Mutating a minibinder against a bacterial DUF433 domain-containing protein

A tyrosine flanked by two glutamates, just where a helix gives way to a loop, marks this site on a bacterial DUF433 domain-containing protein. It offers an aromatic ring, negative charges and backbone groups within one short stretch. The starting design, a 65-residue minibinder, laid two helices across it.

Target sequence: MTAYALNLPEQLKHEIEQLAQSQGISLDQFILWAVTEKVSTLKGSFPQIAYRQGANGQLIPVIKGTGMRVQTVAIASQKWGMSPSQIANEYELTETEIKEALSFYAVNQEQIDAAIACEQSLEIANG

Starting binder: SLSPAERDRARAKDAFHESIWAIPLLGYSPETAREIVRRFREMMRRDPKAFYPFALRFLREAARR

Folding the sequences together gives this model.
């Protein structure tokens, strides 16, 4: 096991500390998960998933080329009981995109559930 | 590469996707939330140009809750 030190600009460090706190996770968890998600995306494990920056600077996983957040798909599936084909039809996406978003959710459930709880603070991303 | 009409539809679809993530935050039952999504989709398809500003207004109002 090898530790690696990061030299973060002071402004960036402050910003990610605020983001981690807003999501209820440690700074170390925030960084680890952000790097893990980036590596997973680049390796093509989830080719239909990309990231966009939210109102608070956090990285929000979305279906590539769209504004559809993975968390929205996860809520439709888990909370509203919709099948992948129902979600694809009602959200005007492909079933492949939906299934990949749900697979991404399954692997990253704790991070995405924390992001959902954070968004319930009534701050909605500027469009 | 996109025509003006294609841009209007693309913008409306993006606004639709952005607006429906906010619906769970408003406290509706699952049945009501799905009906609202269906209504938004119908509005988007029927008049993409009118839907875009409507969806932005919806997002602003949802943010105040």
């Amino acid at each position: 096991m090898t530790a690696y030190a990061l030299n973060l600009p002071e402004q960036l460090k402050h910003e990610i500390e605020q983001l981690a706190q807003s999501q209820g996770i440690s700074l170390d968890q925030f960084i680890l998960w952000a790097v893990t998600e980036k590596v997973s995306t680049l390796k093509g494990s989830f080719p239909q998933i990309a990231y966009r920056q939210g109102a608070n600077g956090q990285l929000i996983p979305v279906i590539k080329g769209t504004g559809m957040r993975v968390q929205t798909v996860a809520i439709a599936s888990q909370k509203w009981g919709m099948s992948p084909s129902q979600i694809a039809n009602e959200y005007e996406l492909t079933e492949t995109e939906i299934k990949e978003a749900l697979s991404f959710y399954a692997v990253n459930q704790e991070q995405i559930d924390a992001a959902i709880a954070c968004e319930q603070s009534l701050e909605i991303a500027n469009g | 590469s996109l025509s003006p009409a294609e841009r209007d539809r693309a913008r409306a679809k993006d606004a639709f996707h952005e607006s429906i993530w906010a619906i769970p935050l408003l406290g509706y039952s699952p049945e009501t939330a799905r009906e609202i999504v269906r209504r938004f989709r119908e509005m988007m398809r029927r008049d993409p140009k009118a839907f875009y500003p409507f969806a932005l207004r919806f997002l602003r109002e949802a943010a105040r809750r």

All structures and effects here come from computational prediction, and none was measured. Each step mutated the parent, meaning the best binder so far.

The first step, H17F/R34A/R45Y, probably made a worse binder, going by the prediction. In the binder's first helix, His17 had lain against target Thr66, Gly67, Met68 and Leu93 and hydrogen-bonded to the Tyr91 backbone. In its second, Arg34 and Arg45 had formed salt bridges with target Glu90 and Glu92. The replacements cannot reproduce that polar chemistry, but the variant had no reliable pose and the blame cannot be divided.

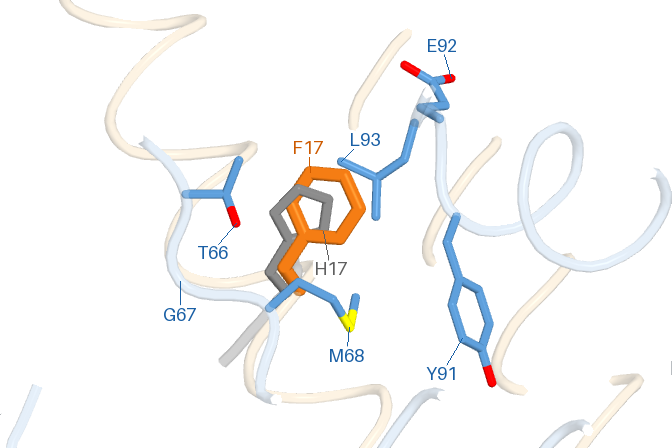
H17F overlaid on the parent's pose, with the old side chain gray, the new one orange and target residues, including Met68 and Tyr91, blue. Throughout, dashed lines are the polar contacts of just the one model drawn; only those that persist from model to model count as bonds in the text.

The R34K variant showed poorer predicted binding. Binder Arg34 had touched target Met82 while pairing with Glu90, and with lysine the placement became uncertain. Since the charge was kept, arginine's reach or its broad guanidinium group may matter.

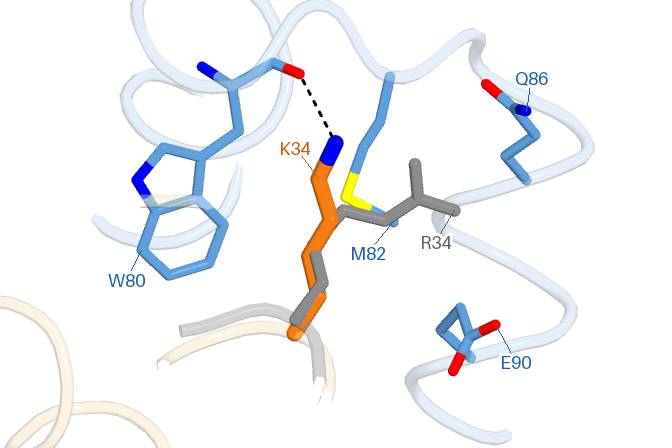
R34K beside target Trp80, Met82 and Glu90.

D14Q was predicted to be strongly affinity-enhancing. Asp14, in the binder's first helix, had only grazed target Thr66 and Gly67, whereas glutamine settled against Thr66. A longer, neutral side chain plausibly suits that loop, though this is a modest contact for so large a gain. This variant became the parent.

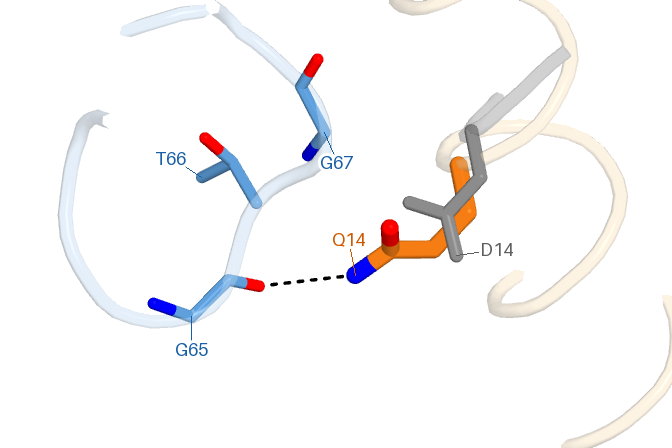
D14Q beside target Gly65, Thr66 and Gly67.

The Y28N/V37H/R45H change badly hurt modelled binding. Binder Val37 had rested on target Tyr91 and binder Arg45 had paired with target Glu92, while the binder's loop residue Tyr28 had no lasting partner. No dependable complex emerged. A polar ring in place of valine may fit poorly, but any of the three could be responsible.

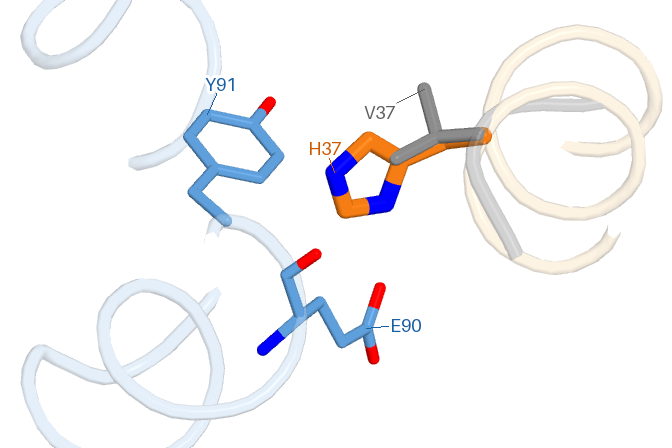
V37H overlaid on the parent's pose, near target Glu90 and Tyr91.

With P24R/G27S/R34K, computed affinity fell far below the parent's. Binder Pro24 and Arg34 had both leaned on target Trp80, and binder Gly27 had brushed target Glu123. The variant could not be placed reliably. It put a long cation where a compact ring had been, and repeated the lysine substitution that had already lost alone.

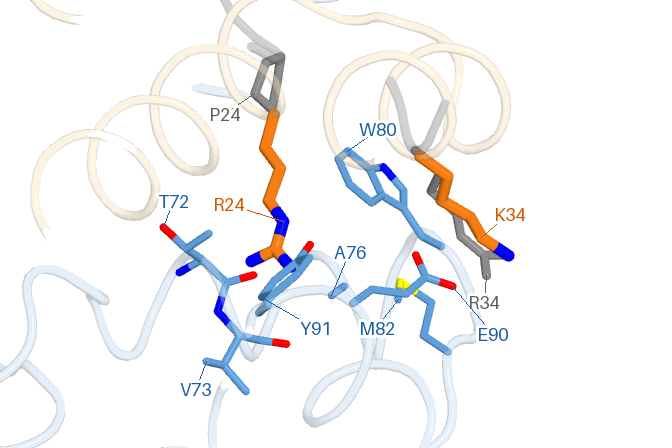
R34K and P24R overlaid on the parent's pose, with target Thr72, Trp80 and Glu90.

L26N probably gave a much worse binder, according to the model. Leu26, at the end of the binder's first helix, had no persistent contact with the target, so contacts do not explain why the pose became doubtful.

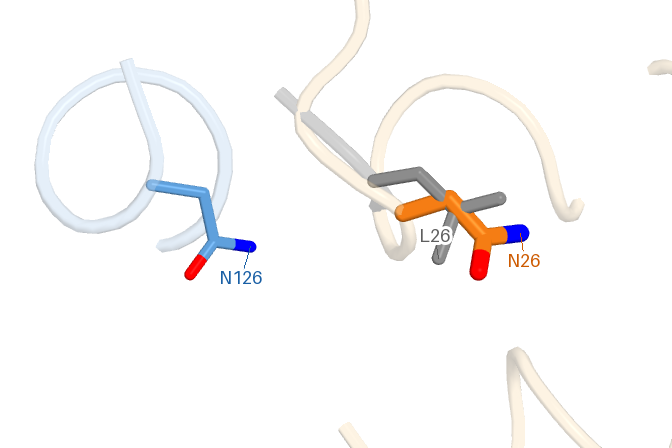
L26N overlaid on the parent's pose, near target Asn126.

The L26A variant showed far poorer predicted binding. Again there was no clear pose. With a polar residue and a small nonpolar one both failing, I suspect that leucine's bulk supports the binder's own fold.

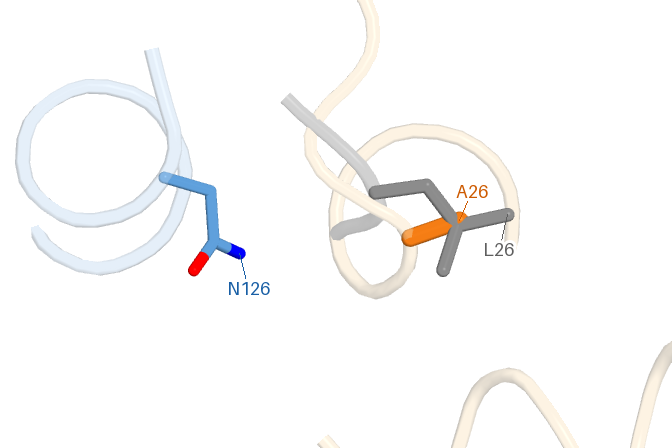
L26A overlaid on the parent's pose, near target Asn126.

G27S was computed to be sharply affinity-reducing. Gly27, in the loop between the binder's interface helices, had only skimmed target Glu123, yet serine left the docking unresolved. The turn may need backbone angles that favor glycine. This mutation alone could account for the loss with P24R/G27S/R34K.

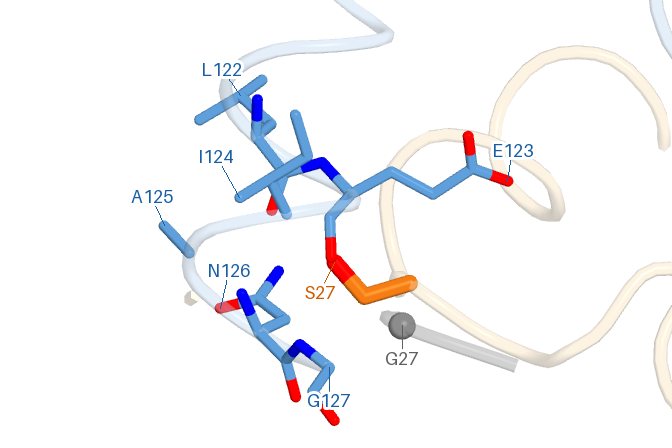
G27S overlaid on the parent's pose, alongside target Leu122 through Gly127.

The P30K change hurt predicted binding severely. Pro30, at the start of the binder's second helix, had sat against target Trp80, and the lysine variant found no convincing position. Proline both starts helices well and stacks on aromatic rings, and either role may have been missed.

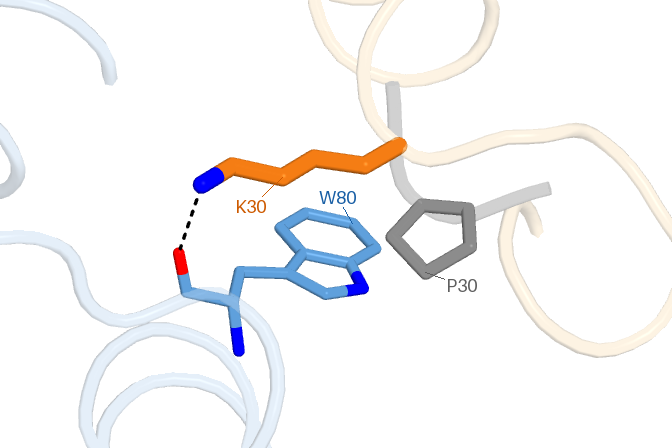
P30K beside target Trp80.

With R41I, modelled affinity dropped far below that of the parent. Arg41, in the binder's second helix, had hydrogen-bonded to the backbone of target Asn89 and lain along Glu90 and Glu92. Isoleucine has neither the reach nor a side-chain donor, which may explain why no firm pose remained.

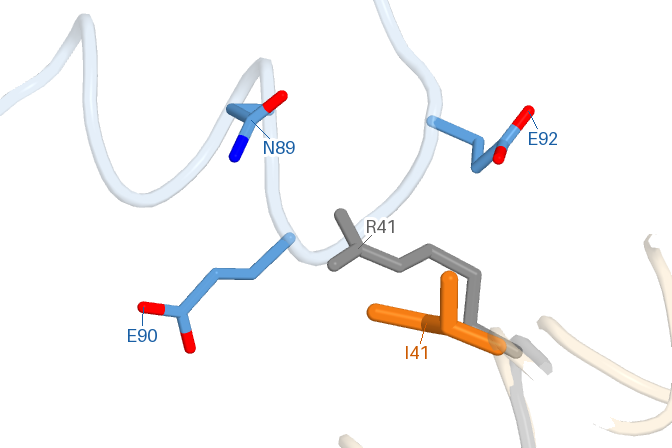
R41I overlaid on the parent's pose, near target Asn89, Glu90 and Glu92.

H17V was expected to be a much worse binder. Valine cannot replace the hydrogen bond from binder His17 to the target's Tyr91 backbone, and presumably fills the space beside Met68 and Leu93 less well. Its own contacts could not be trusted.

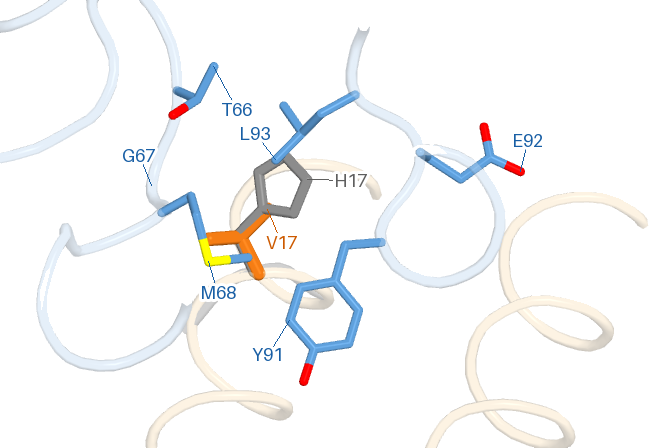
H17V overlaid on the parent's pose, among target Met68, Tyr91 and Leu93.

The E18D/P30L/R41L variant showed much weaker computed binding. Glu18, in the binder's first helix, had bridged to target Arg52 and Arg69, and aspartate may fall short of them. The proline on target Trp80 and the donor to target Asn89 went too, and without a credible pose these losses cannot be ranked.

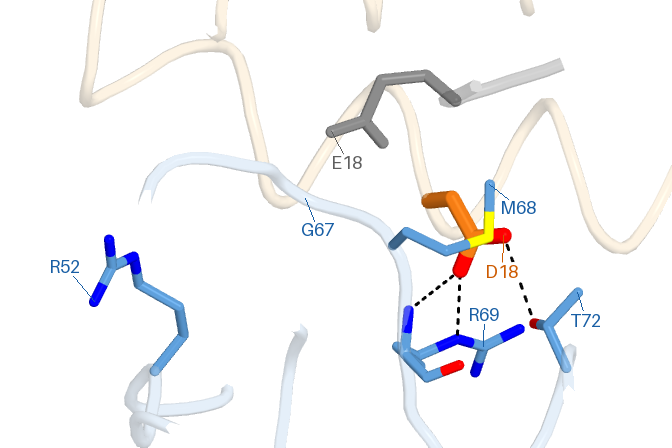
E18D with target Arg52, Gly67 and Arg69.

Y28N came out as strongly affinity-reducing in the prediction. Binder Tyr28 had made no consistent contact with the target, so the uncertain placement that followed may reflect a disturbed binder loop. The earlier Y28N/V37H/R45H loss therefore says little about either histidine.

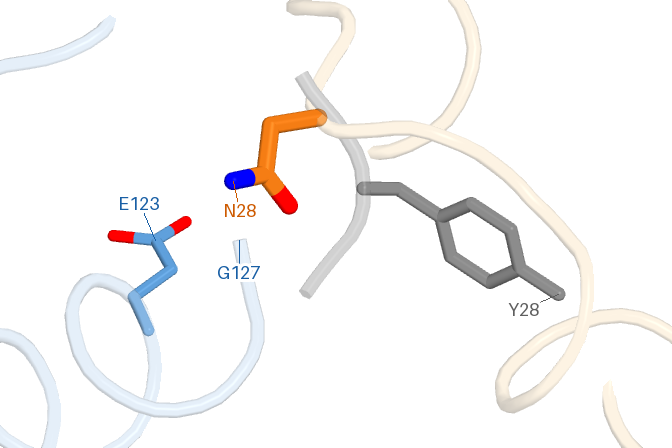
Y28N overlaid on the parent's pose, near target Glu123 and Gly127.

The E18P/R34A/R38L change did great harm to predicted binding. It removed the salt bridges from binder Glu18 to target Arg52 and Arg69, and from binder Arg34 and Arg38 to target Glu90. A proline within the first helix could also distort it. No well-defined complex remained.

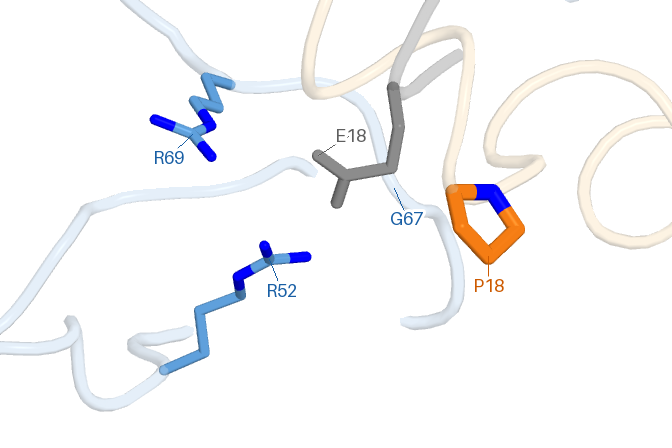
E18P overlaid on the parent's pose, near target Arg52, Gly67 and Arg69.

For Q14E/E18M/R41K, computed affinity decreased relative to the parent. Binder Glu14 traded the contact with target Thr66 for a salt bridge to Arg52, while binder Met18 lost both arginine partners and merely grazed target Gly67. Binder Lys41 kept target Asn89 and Glu92 but let go of Glu90. Elsewhere, binder Trp21 gained target Glu123, binder Leu25 moved from target Glu119 to Gln120, and binder Phe16 left target Glu92. The new bridge apparently did not repay the losses.

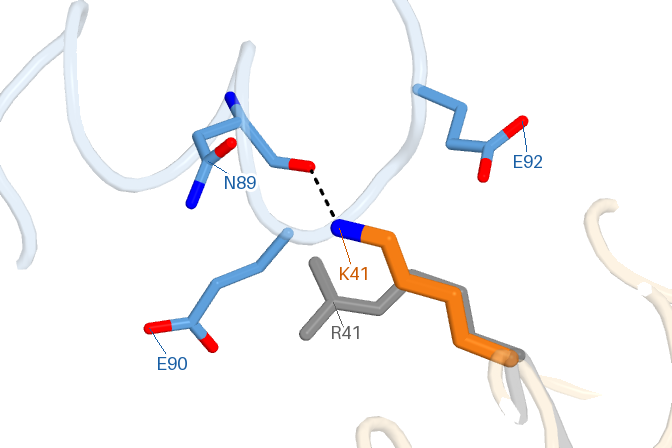
R41K beside target Asn89, Glu90 and Glu92.

Q14N/E18L/L26I was probably a far worse binder, as modelled. It shortened the side chain that reached target Thr66, removed the charge facing target Arg52 and Arg69, and reshaped the binder's sensitive position 26. The pose was too uncertain to suggest which mattered most.

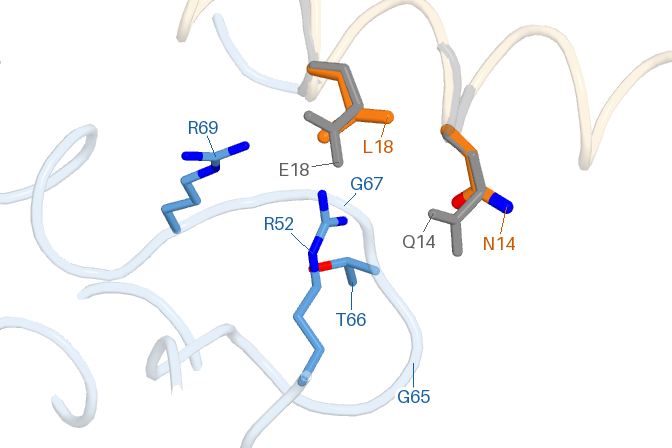
E18L and Q14N overlaid on the parent's pose, near target Arg52, Thr66 and Arg69.

The Q14R/W21R/R41K variant showed far poorer binding in the prediction. Trp21, in the binder's first helix, had lain against target Arg69 and hydrogen-bonded to Glu119. New arginines near the target's own Arg52 and Arg69 could be repelled, though there was no reliable pose to confirm it.

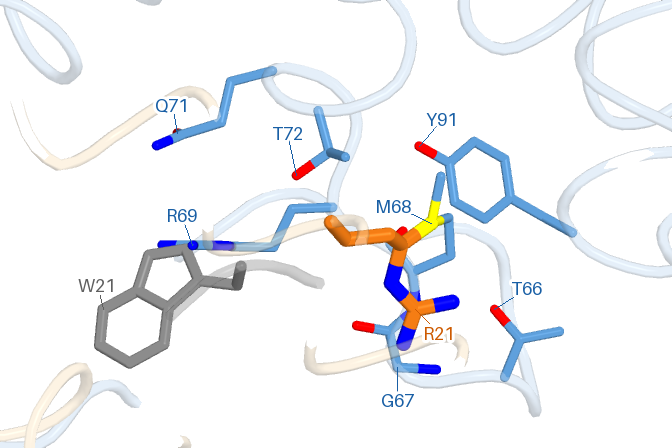
W21R with target Met68, Arg69 and Thr72.

H17S was predicted to be heavily affinity-reducing. Serine can hydrogen-bond, but is probably too small to span the target's Thr66 loop and Tyr91 backbone as binder His17 did. As with valine, the binder's position was left in doubt.

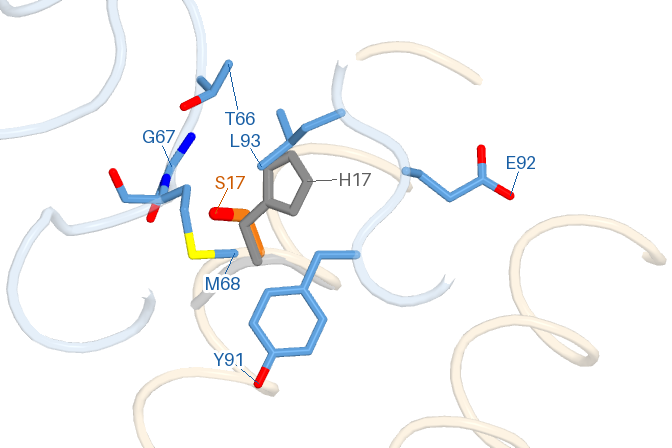
H17S overlaid on the parent's pose, among target Thr66, Met68 and Tyr91.

The I20Y/R41K/R45H change greatly helped predicted binding. Ile20, in the binder's first helix, had touched target Thr72 and Tyr91. Tyrosine there nestled against target Gly67, Met68 and Tyr91, hydrogen-bonded to the Tyr91 backbone, and used its own backbone to bond with Arg69. Binder Lys41 bonded to the backbones of target Asn89 and Glu90, and binder His45 replaced the salt bridge to target Glu92 with a hydrogen bond.

The pose shifted as well. Binder His17 gained hydrogen bonds to the backbones of target Gly67 and Glu92, and binder Trp21 reached target Arg52. Binder Lys13 lost its bond to the target's Glu92 backbone, and binder Gln14 and Phe16 left target Thr66 and Tyr91, respectively. It is tempting to credit the tyrosine, since the other two mutations had appeared in losing combinations, but no variant isolated it. All three were kept.

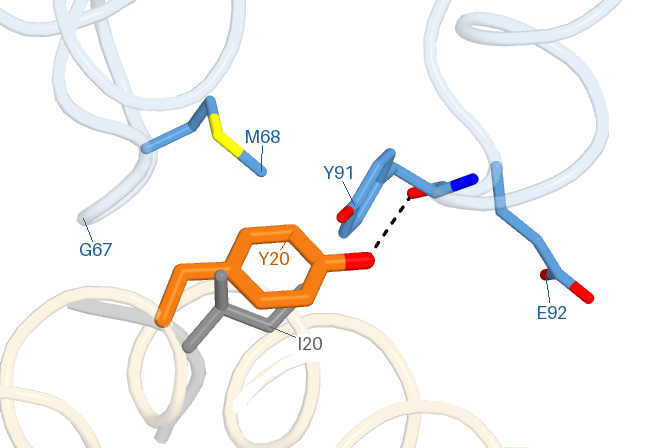
I20Y with the old binder overlaid on the new pose, among target Gly67, Met68, Tyr91 and Glu92.

The best design was thus D14Q/I20Y/R41K/R45H, with a confidently modelled interface and far better predicted binding than the start.

Final binder: SLSPAERDRARAKQAFHESYWAIPLLGYSPETAREIVRRFKEMMHRDPKAFYPFALRFLREAARR

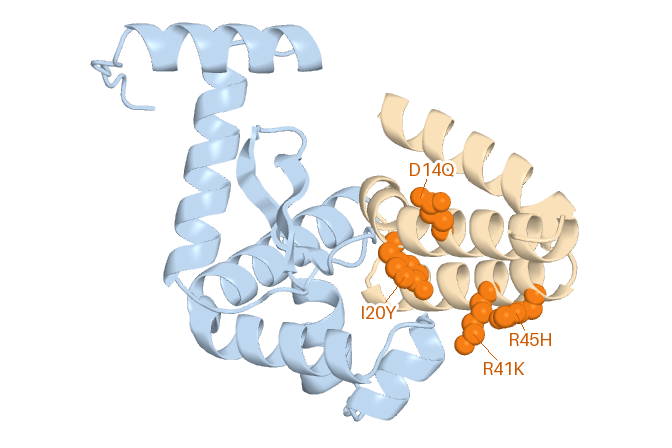
The whole final complex, with the target pale blue, the binder pale orange and side chains that differ from the start as orange spheres.

The predictions favor a first helix whose rings combine packing with hydrogen bonds to the target's backbone. Binder His17 and Tyr20 link the target's Gly67 loop to Tyr91, binder Trp21 covers target Arg52, Ile60, Val62 and Arg69, and binder Glu18 supplies an acid for target Arg52. Glutamine was preferred to aspartate at binder position 14, although its contact did not survive the shift.

On the second helix, they favor compact nonpolar residues against the target's aromatics, with binder Pro30 on target Trp80 and Ile75 and binder Val37 on target Tyr91. Around these, binder Glu31 pairs with target Lys79, binder Arg34 and Arg38 pair with target Glu90, and donors at binder positions 41 and 45 reach the target's Asn89 backbone and Glu92. The predictions argue against shrinking binder His17, putting lysine at 30 or 34, or making 41 hydrophobic. They also favor leaving binder Leu26, Gly27 and Tyr28 alone, since that turn scarcely met the target yet tolerated none of the substitutions tried.